User: The target is AlpA, a phage transcriptional regulator from Burkholderiales: MADKILVTAVEGAHMLSMGRSTFWRAVGAGMLPQPVRIGGLTRWRVADLMRAVDPVSLPARPSTADAQRE

The starting antibody Fv is: VH: QVQLVQSGAEVKKPGASVKVSCKASGYDFDFGPTNWVRQAPGQGLEWMGWINVLRDKINYAQKVQGRVTMTADTSTSTAYMDLRSLRSDDTAVYYCARFQRLSPGSFIYGMAVWGQGTTVTVSS VL: DIVMTQTPLSLSVTPGQPASISCKSSQSLLDSYGYTALYWYLQKPGQPPQLLIYEGSKRASGVPDRFSGSGSGTDFTLKISRVEAEDVGIYYCMQAVQLPITFGQGTKVEIK

In silico complex, binder last:
Amino acid sequence: MADKILVTAVEGAHMLSMGRSTFWRAVGAGMLPQPVRIGGLTRWRVADLMRAVDPVSLPARPSTADAQRE
Amino acid sequence: QVQLVQSGAEVKKPGASVKVSCKASGYDFDFGPTNWVRQAPGQGLEWMGWINVLRDKINYAQKVQGRVTMTADTSTSTAYMDLRSLRSDDTAVYYCARFQRLSPGSFIYGMAVWGQGTTVTVSS
Amino acid sequence: DIVMTQTPLSLSVTPGQPASISCKSSQSLLDSYGYTALYWYLQKPGQPPQLLIYEGSKRASGVPDRFSGSGSGTDFTLKISRVEAEDVGIYYCMQAVQLPITFGQGTKVEIK
Repeated sequence: MADKILVTAVEGAHMLSMGRSTFWRAVGAGMLPQPVRIGGLTRWRVADLMRAVDPVSLPARPSTADAQRE
Repeated sequence: QVQLVQSGAEVKKPGASVKVSCKASGYDFDFGPTNWVRQAPGQGLEWMGWINVLRDKINYAQKVQGRVTMTADTSTSTAYMDLRSLRSDDTAVYYCARFQRLSPGSFIYGMAVWGQGTTVTVSS
Repeated sequence: DIVMTQTPLSLSVTPGQPASISCKSSQSLLDSYGYTALYWYLQKPGQPPQLLIYEGSKRASGVPDRFSGSGSGTDFTLKISRVEAEDVGIYYCMQAVQLPITFGQGTKVEIK
């Protein structure tokens, strides 16, 4: 799971805590990315899913450093 | 089309609390974080925090940490910002703004949809 | 926190003439996804902010082509090729590379 670059619809839905039908509906509505096709397989890049749901990238915790400076 | 409609103006005394609502219309309330941004009279924009309903994550600006609570009710598509222990320098217009996808070809996000603003006045 | 510094803070322009606003950030605005998370907003009097430019240089939907953004890294510029009366207001740059999201101080643009 932590090292996967590509996921199925079932795996992607599970990552996002949603049902498979909700996942596909979100894809169809443009709220989640369209899949890529690899050898007839339908897959999502984990990075694309994360960008769709966490739109501001988080650096390696500079806010943790800020919290320690009190 | 996505719209954000905020609750009406509030006049409060120091030490009180205010709760501002932000009702979204449209299919995608759960996607894209809802941000709160305020603007004191004659001043610039200050981000207060956001709530990411889909990821169940909330982040607050350090200046208001401990005094603010952001919540959401998905059944009514409404986000809330509750600011406590009000001070006169909390007098501002409070905006909600939706962080949403800006391009169909990529997942580049920005605050493109803003509520009309809610004026909160804190005075003795 | 990433500090966003705008210059000038005020600009008085003859109608039809160009205007240019600078925004400098204290850190690179290239995010971990490979995008430049630099935005420009216009706040017209009495209105909420309106998105003009995203990703440093891309115009938001419905924004006239007289608005252009340029720059990279820490130095960004918004240009208005011919200022019109409807362009009056306060312009803000914003970064969304990392939390907290921060804005420049604003540049007030008025017509002479």

Where do they meet?

Expert: The antibody covers the target's Met31 to Pro33 and Arg51 to Pro59, largely nonpolar stretches with exposed backbone and charges at Arg51 and Asp54. Every structure and outcome here is a computed prediction, not a measurement. HC and LC mark the antibody's heavy and light chains, each numbered sequentially; unmarked residues are the target's. The parent is the best design so far.

User: What happens with tryptophan in place of HC Phe107 and glycine in place of LC Tyr33?

Expert: Predicted affinity is lower. In the parent, HC Phe107 in CDR-H3 lies against Met31, Leu32, Pro33, Arg51 and Ala52, while LC Tyr33 in CDR-L1 touches Arg51 and hydrogen-bonds to the Asp54 backbone. The mutant has no reliable placement, but tryptophan may crowd its patch, and glycine removes a side chain entirely.

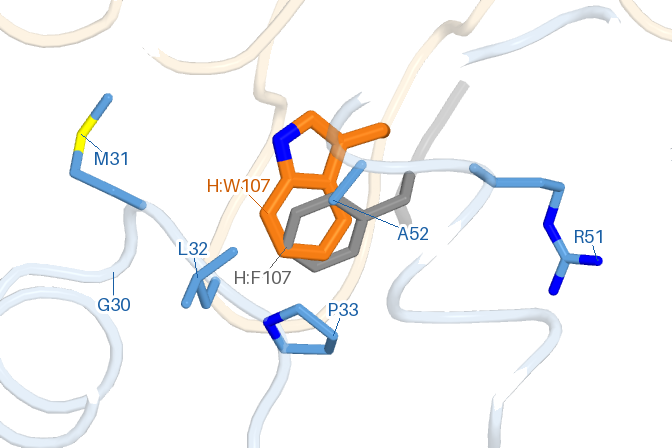
HC Trp107 near target Met31, Leu32 and Arg51, with the old side chain gray, the new orange and the target blue. In every panel, a dashed line is a polar contact in that particular model; the description keeps to bonds found in a majority of the models.

User: Glycine in place of LC Asp31, and isoleucine in place of LC Val97?

Expert: This mutant is predicted to bind worse. LC Asp31 has no stable contact, and LC Val97 in CDR-L3 only grazes Val56 and Ser57. With the mutant's position uncertain, the contacts offer no explanation.

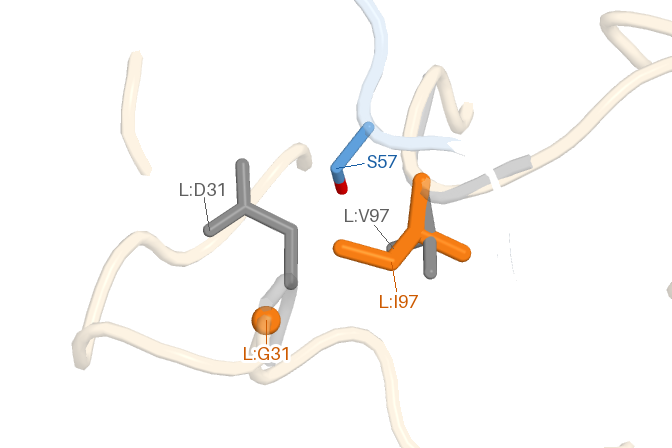
LC Ile97 and LC Gly31, overlaid on the parent's pose, with target Ser57.

User: Tyrosine in place of HC Asn59, and histidine in place of LC Ala96?

Expert: The pair is predicted to strengthen binding and becomes the parent. HC Tyr59 in CDR-H2 reaches Pro59, where asparagine had no lasting contact. LC His96 rests against Pro55 and Val56, whereas alanine only brushed Val56. Both rings plausibly cover more of this nonpolar loop. The pose also shifts: HC Phe99 leaves Pro55 and Val56, and HC Gly105 gains a backbone hydrogen bond with Gly30.

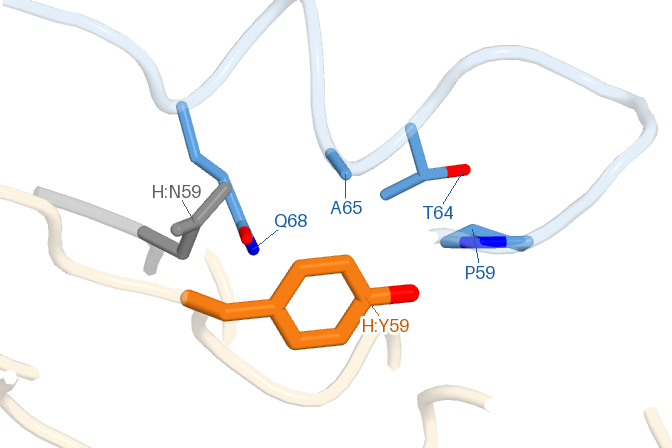
HC Tyr59 with target Pro59, Thr64, Ala65 and Gln68.

User: Asparagine in place of LC Asp31, and tryptophan in place of LC Tyr33?

Expert: Predicted affinity is far lower. LC Asp31 still lacks a stable contact, but LC Tyr33 now hydrogen-bonds to the Met50 and Asp54 backbones and nestles against Arg51 and Pro55. The mutant cannot be placed confidently; tryptophan may fit poorly where tyrosine's hydroxyl meets the backbone.

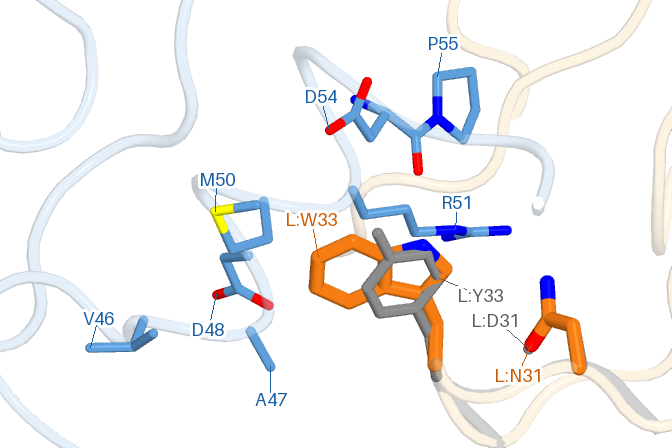
LC Trp33 and LC Asn31, overlaid on the parent's pose, near target Met50, Arg51 and Asp54.

User: Asparagine in place of HC Arg101, again with tryptophan in place of LC Tyr33?

Expert: This is a poorer predicted binder. It replaces the CDR-H3 arginine that hydrogen-bonds to the Ala29 backbone, along with the backbone-binding tyrosine. No dependable pose emerges, and either mutation could be responsible.

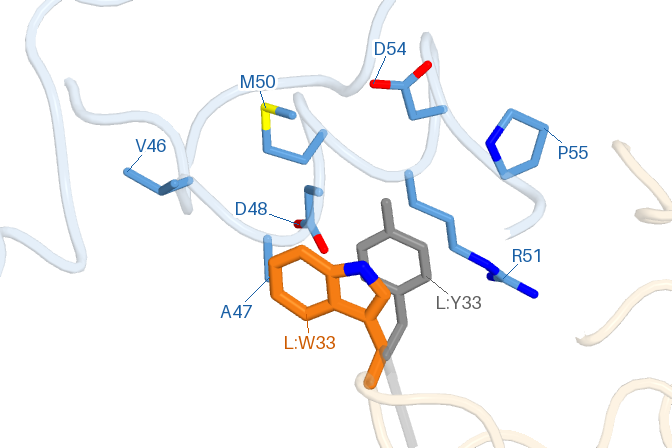
LC Trp33, overlaid on the parent's pose, near target Met50, Arg51 and Asp54.

User: Tryptophan in place of LC Tyr33, and serine in place of LC Tyr35?

Expert: Together they are predicted to weaken binding. LC Trp33 still touches Arg51 and Pro55, but bonds to the Ala47 backbone instead of Met50 and Asp54. LC Ser35 trades a ring against Arg51 for a hydrogen bond to it. The new bonds apparently don't repay what the tyrosines supplied.

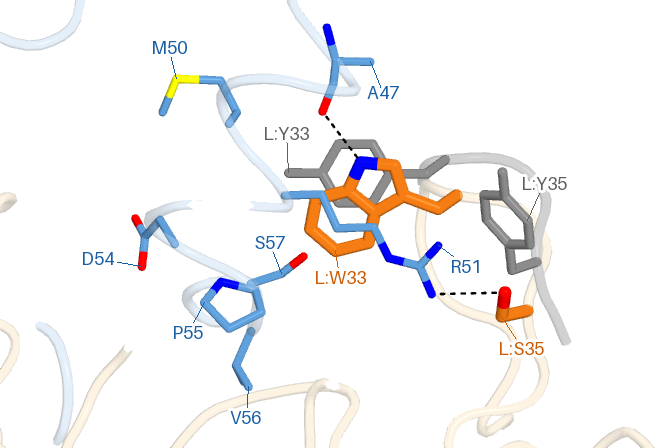
LC Trp33 and LC Ser35 near target Ala47, Arg51 and Pro55.

User: Arginine in place of LC Tyr35, and phenylalanine in place of LC Leu99?

Expert: The mutant is predicted to bind much worse. The parent's LC Tyr35 leans on Arg51, while LC Leu99 in CDR-L3 touches Val56 and shares a backbone hydrogen bond with Ser57. The new pose is uncertain, but arginine could repel Arg51, and phenylalanine may not fit leucine's space.

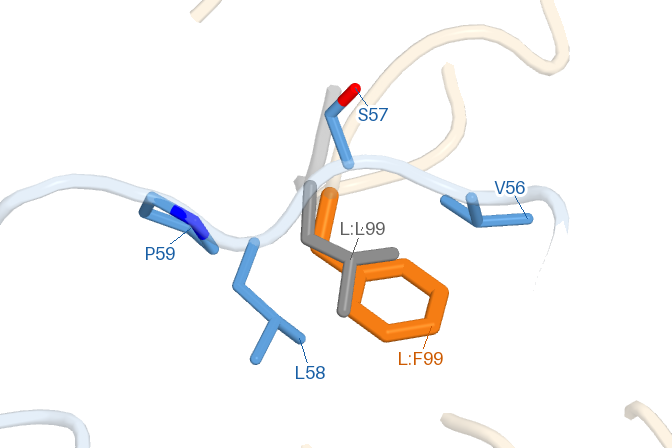
LC Phe99 near target Val56, Ser57 and Leu58.

User: Arginine in place of HC Phe99, and asparagine in place of HC Arg101?

Expert: Predicted affinity is higher, and both CDR-H3 mutations carry forward. Where phenylalanine simply touched Met31, HC Arg99 hydrogen-bonds to the Met31 and Ala52 backbones. Position 101 moves its backbone bond from Ala29 to Gly30. Arginine's long, donor-rich side chain seems suited to bridging the two target stretches. Asparagine also appeared in a poorer mutant, so its own contribution is unclear.

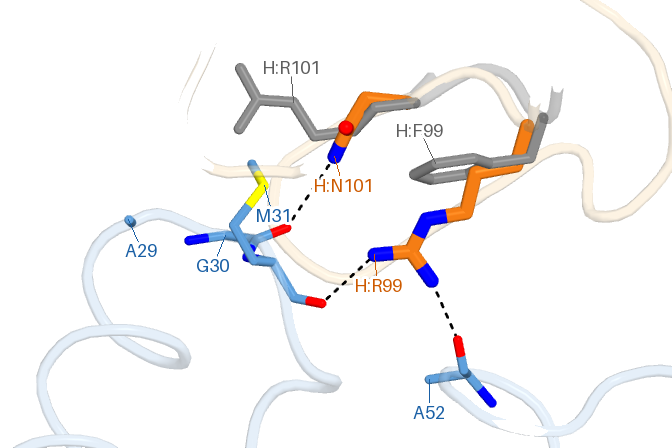
HC Arg99 and HC Asn101 near target Gly30, Met31 and Ala52.

User: Asparagine back in place of HC Tyr59, and serine in place of LC Tyr33?

Expert: These are predicted to weaken binding. HC Asn59 gives up tyrosine's contact, now with Leu58. LC Ser33 hydrogen-bonds to Arg51 but appears too short for the Met50 and Asp54 backbones. The pose shifts, gaining some contacts but losing the salt bridge from LC Glu55 to Arg51 and the bond from HC Asn101 to Gly30.

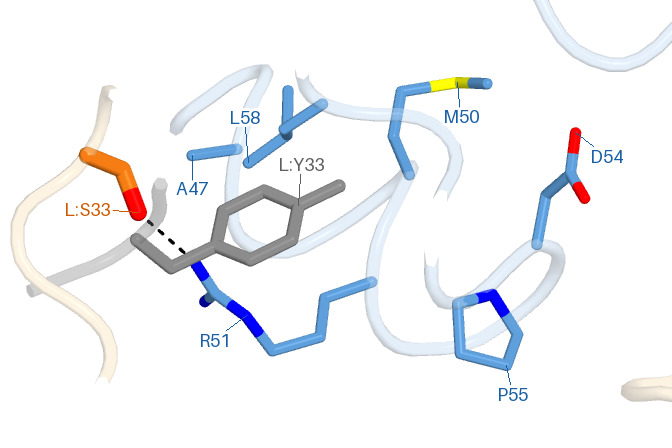
LC Ser33 near target Met50, Arg51 and Asp54.

User: Tyrosine in place of HC Gly32, and glycine in place of HC Asn101?

Expert: That makes a far poorer predicted binder. HC Gly32 in CDR-H1 has no regular target contact, and glycine at 101 lacks the side chain that bonds to Gly30. The mutant's placement is unresolved, though a bulky tyrosine might also distort CDR-H1.

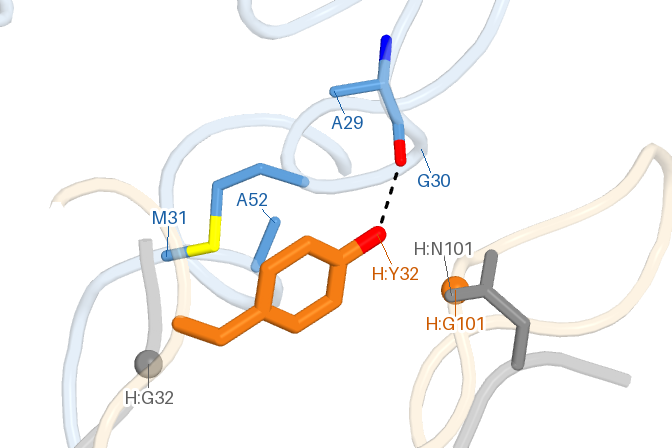
HC Tyr32 and HC Gly101 near target Gly30, Met31 and Ala52.

User: Leucine in place of LC Tyr35, and histidine in place of LC Leu99?

Expert: Predicted affinity is much lower. LC Leu35 still meets Arg51. LC His99 keeps Val56, adds Pro59 and Ala60, and bonds to the Ala60 backbone instead of Ser57. Other contacts appear too, so the contacts don't readily explain the drop.

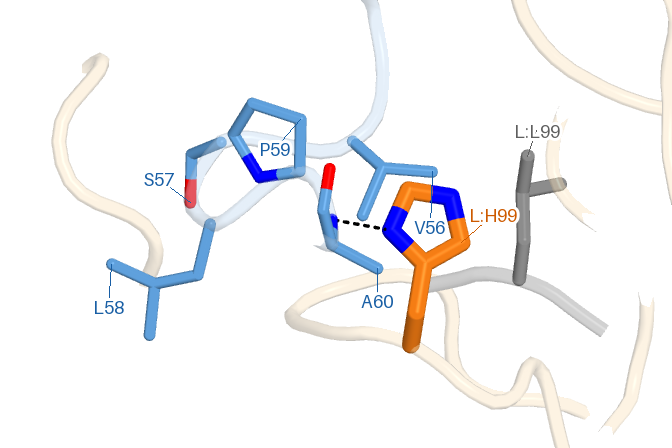
LC His99 near target Val56, Pro59 and Ala60.

User: Glutamine in place of both HC Tyr109 and LC Tyr33?

Expert: The mutant is predicted to bind worse. HC Gln109 in CDR-H3 keeps Arg51 and bonds to its backbone, but loses Ala52 and Pro55. LC Gln33 touches only Ala47, abandoning the tyrosine's backbone bonds. LC Asp31 gains a salt bridge to Arg51, yet flexible amides seem poor substitutes for rings around Pro55.

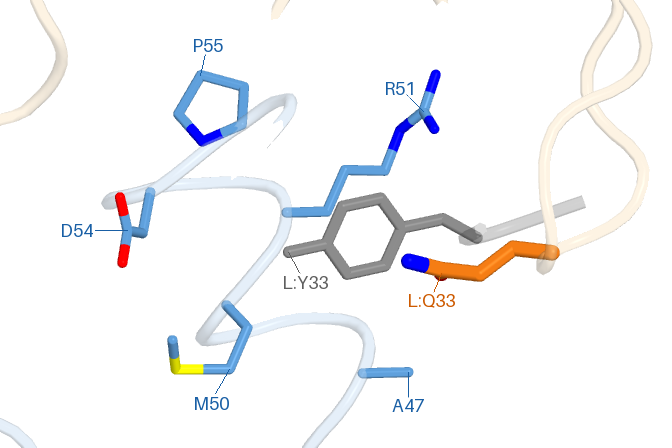
LC Gln33 near target Ala47, Arg51 and Pro55.

User: Tyrosine in place of HC Asp28, and aspartate in place of LC Tyr33?

Expert: Predicted affinity is far lower. HC Asp28 in CDR-H1 touches Met31 in the parent, and the mutant has no trustworthy pose. At LC 33, aspartate lacks tyrosine's reach and hydrogen-bond donor, and may be repelled by Asp54.

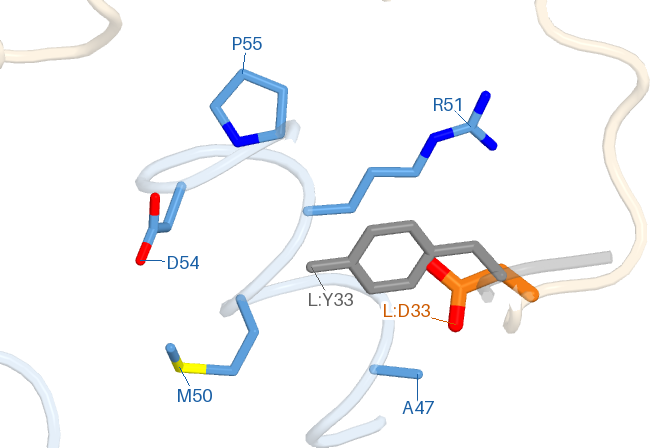
LC Asp33 near target Met50, Arg51 and Asp54.

User: Glutamine in place of HC Asn101, again with aspartate in place of LC Tyr33?

Expert: This is a much poorer predicted binder, also without a clear placement. Glutamine lengthens the side chain that bonds to Gly30, which could disturb that bond. Aspartate, shared with the previous mutant, is the likelier suspect, though it is never tested alone.

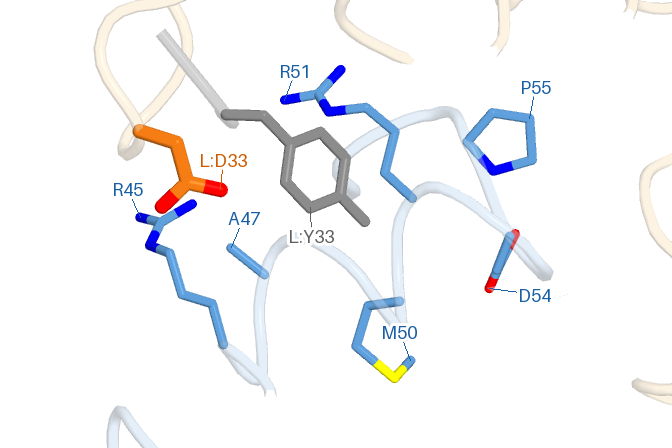
LC Asp33 near target Arg45, Arg51 and Asp54.

User: Valine in place of both HC Ile58 and HC Phe107?

Expert: The pair is predicted to weaken binding greatly. HC Val58 in CDR-H2 reaches Arg69, where isoleucine had no steady partner. HC Val107, however, loses Met31 and only skims Gly30. HC Asn101 and HC Gly105 both lose their bonds to Gly30, suggesting the ring helps seat CDR-H3.

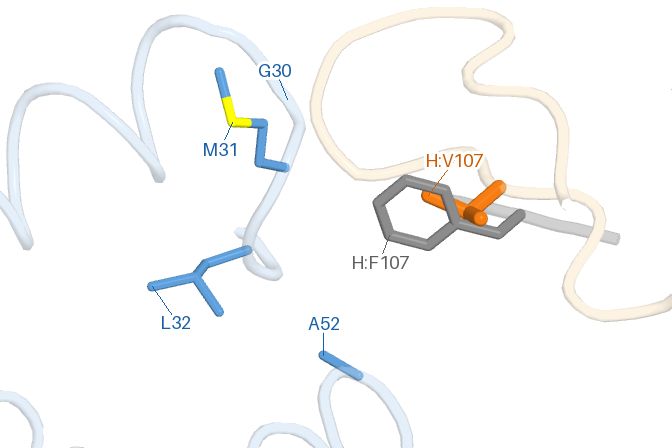
HC Val107 near target Gly30, Met31 and Leu32.

User: Isoleucine in place of HC Phe31, and alanine in place of LC Val97?

Expert: This mutant is predicted to bind better and becomes the parent. HC Ile31 in CDR-H1 keeps Met18 and Leu32 but releases Ala26 and Met31. LC Ala97 loses a backbone bond with Ser57 and only brushes that loop. Smaller side chains may ease the fit, but the contacts don't explain the gain.

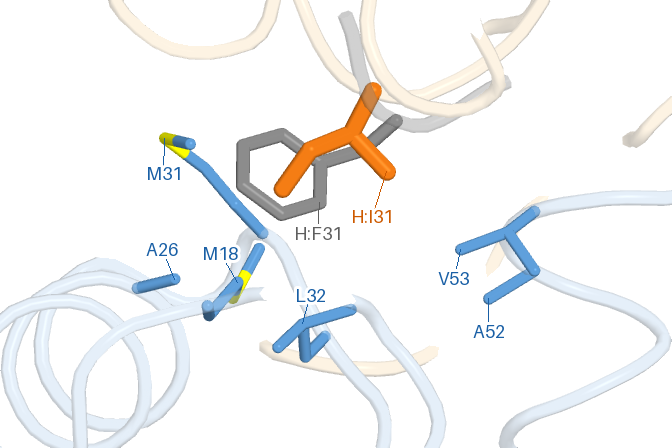
HC Ile31 near target Met18, Met31 and Leu32.

User: Which design comes out best, and what does this target want?

Expert: The best is that last mutant: VH: QVQLVQSGAEVKKPGASVKVSCKASGYDFDIGPTNWVRQAPGQGLEWMGWINVLRDKIYYAQKVQGRVTMTADTSTSTAYMDLRSLRSDDTAVYYCARRQNLSPGSFIYGMAVWGQGTTVTVSS VL: DIVMTQTPLSLSVTPGQPASISCKSSQSLLDSYGYTALYWYLQKPGQPPQLLIYEGSKRASGVPDRFSGSGSGTDFTLKISRVEAEDVGIYYCMQHAQLPITFGQGTKVEIK

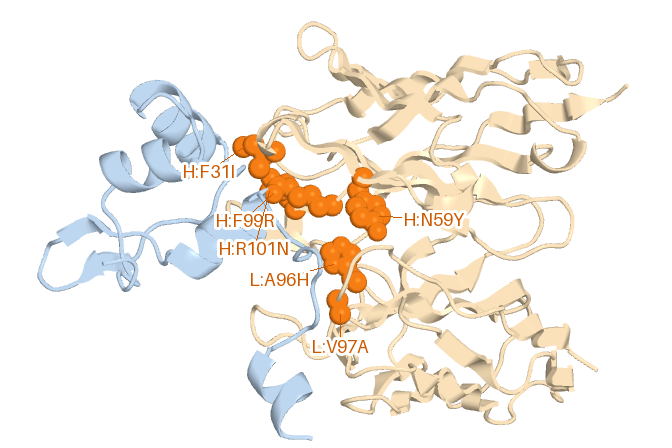
The final complex, with the target pale blue, the antibody pale orange and side chains that differ from the start as orange spheres.

It carries HC Ile31, HC Tyr59, HC Arg99, HC Asn101, LC His96 and LC Ala97. Its predicted affinity is far higher than the starting design's, with moderate confidence in the interface. Mutations always come in pairs, so individual roles are inferred.

The predictions favor rings and nonpolar side chains along Pro55 to Leu58, supplied by HC Trp50, HC Tyr59, HC Tyr109, LC His96 and LC Leu99. They favor HC Ile31 and HC Phe107 on the patch formed by Met18, Met31 and Leu32. Exposed backbone suits hydrogen-bond donors of the right reach: HC Arg99 for Met31 and Ala52, HC Asn101 for Gly30, and LC Tyr33 for Met50 and Asp54. Opposite charges complete the site, with HC Arg55 meeting Asp54 and LC Glu55 meeting Arg51, which also rests against LC Tyr35.

Above all, the predictions argue against replacing LC Tyr33, since mutants with glycine, serine, glutamine, aspartate or tryptophan there all fare worse. They also discourage changing HC Phe107, LC Tyr35 or LC Leu99, or trading a well-seated ring for a small polar group just to add a hydrogen bond.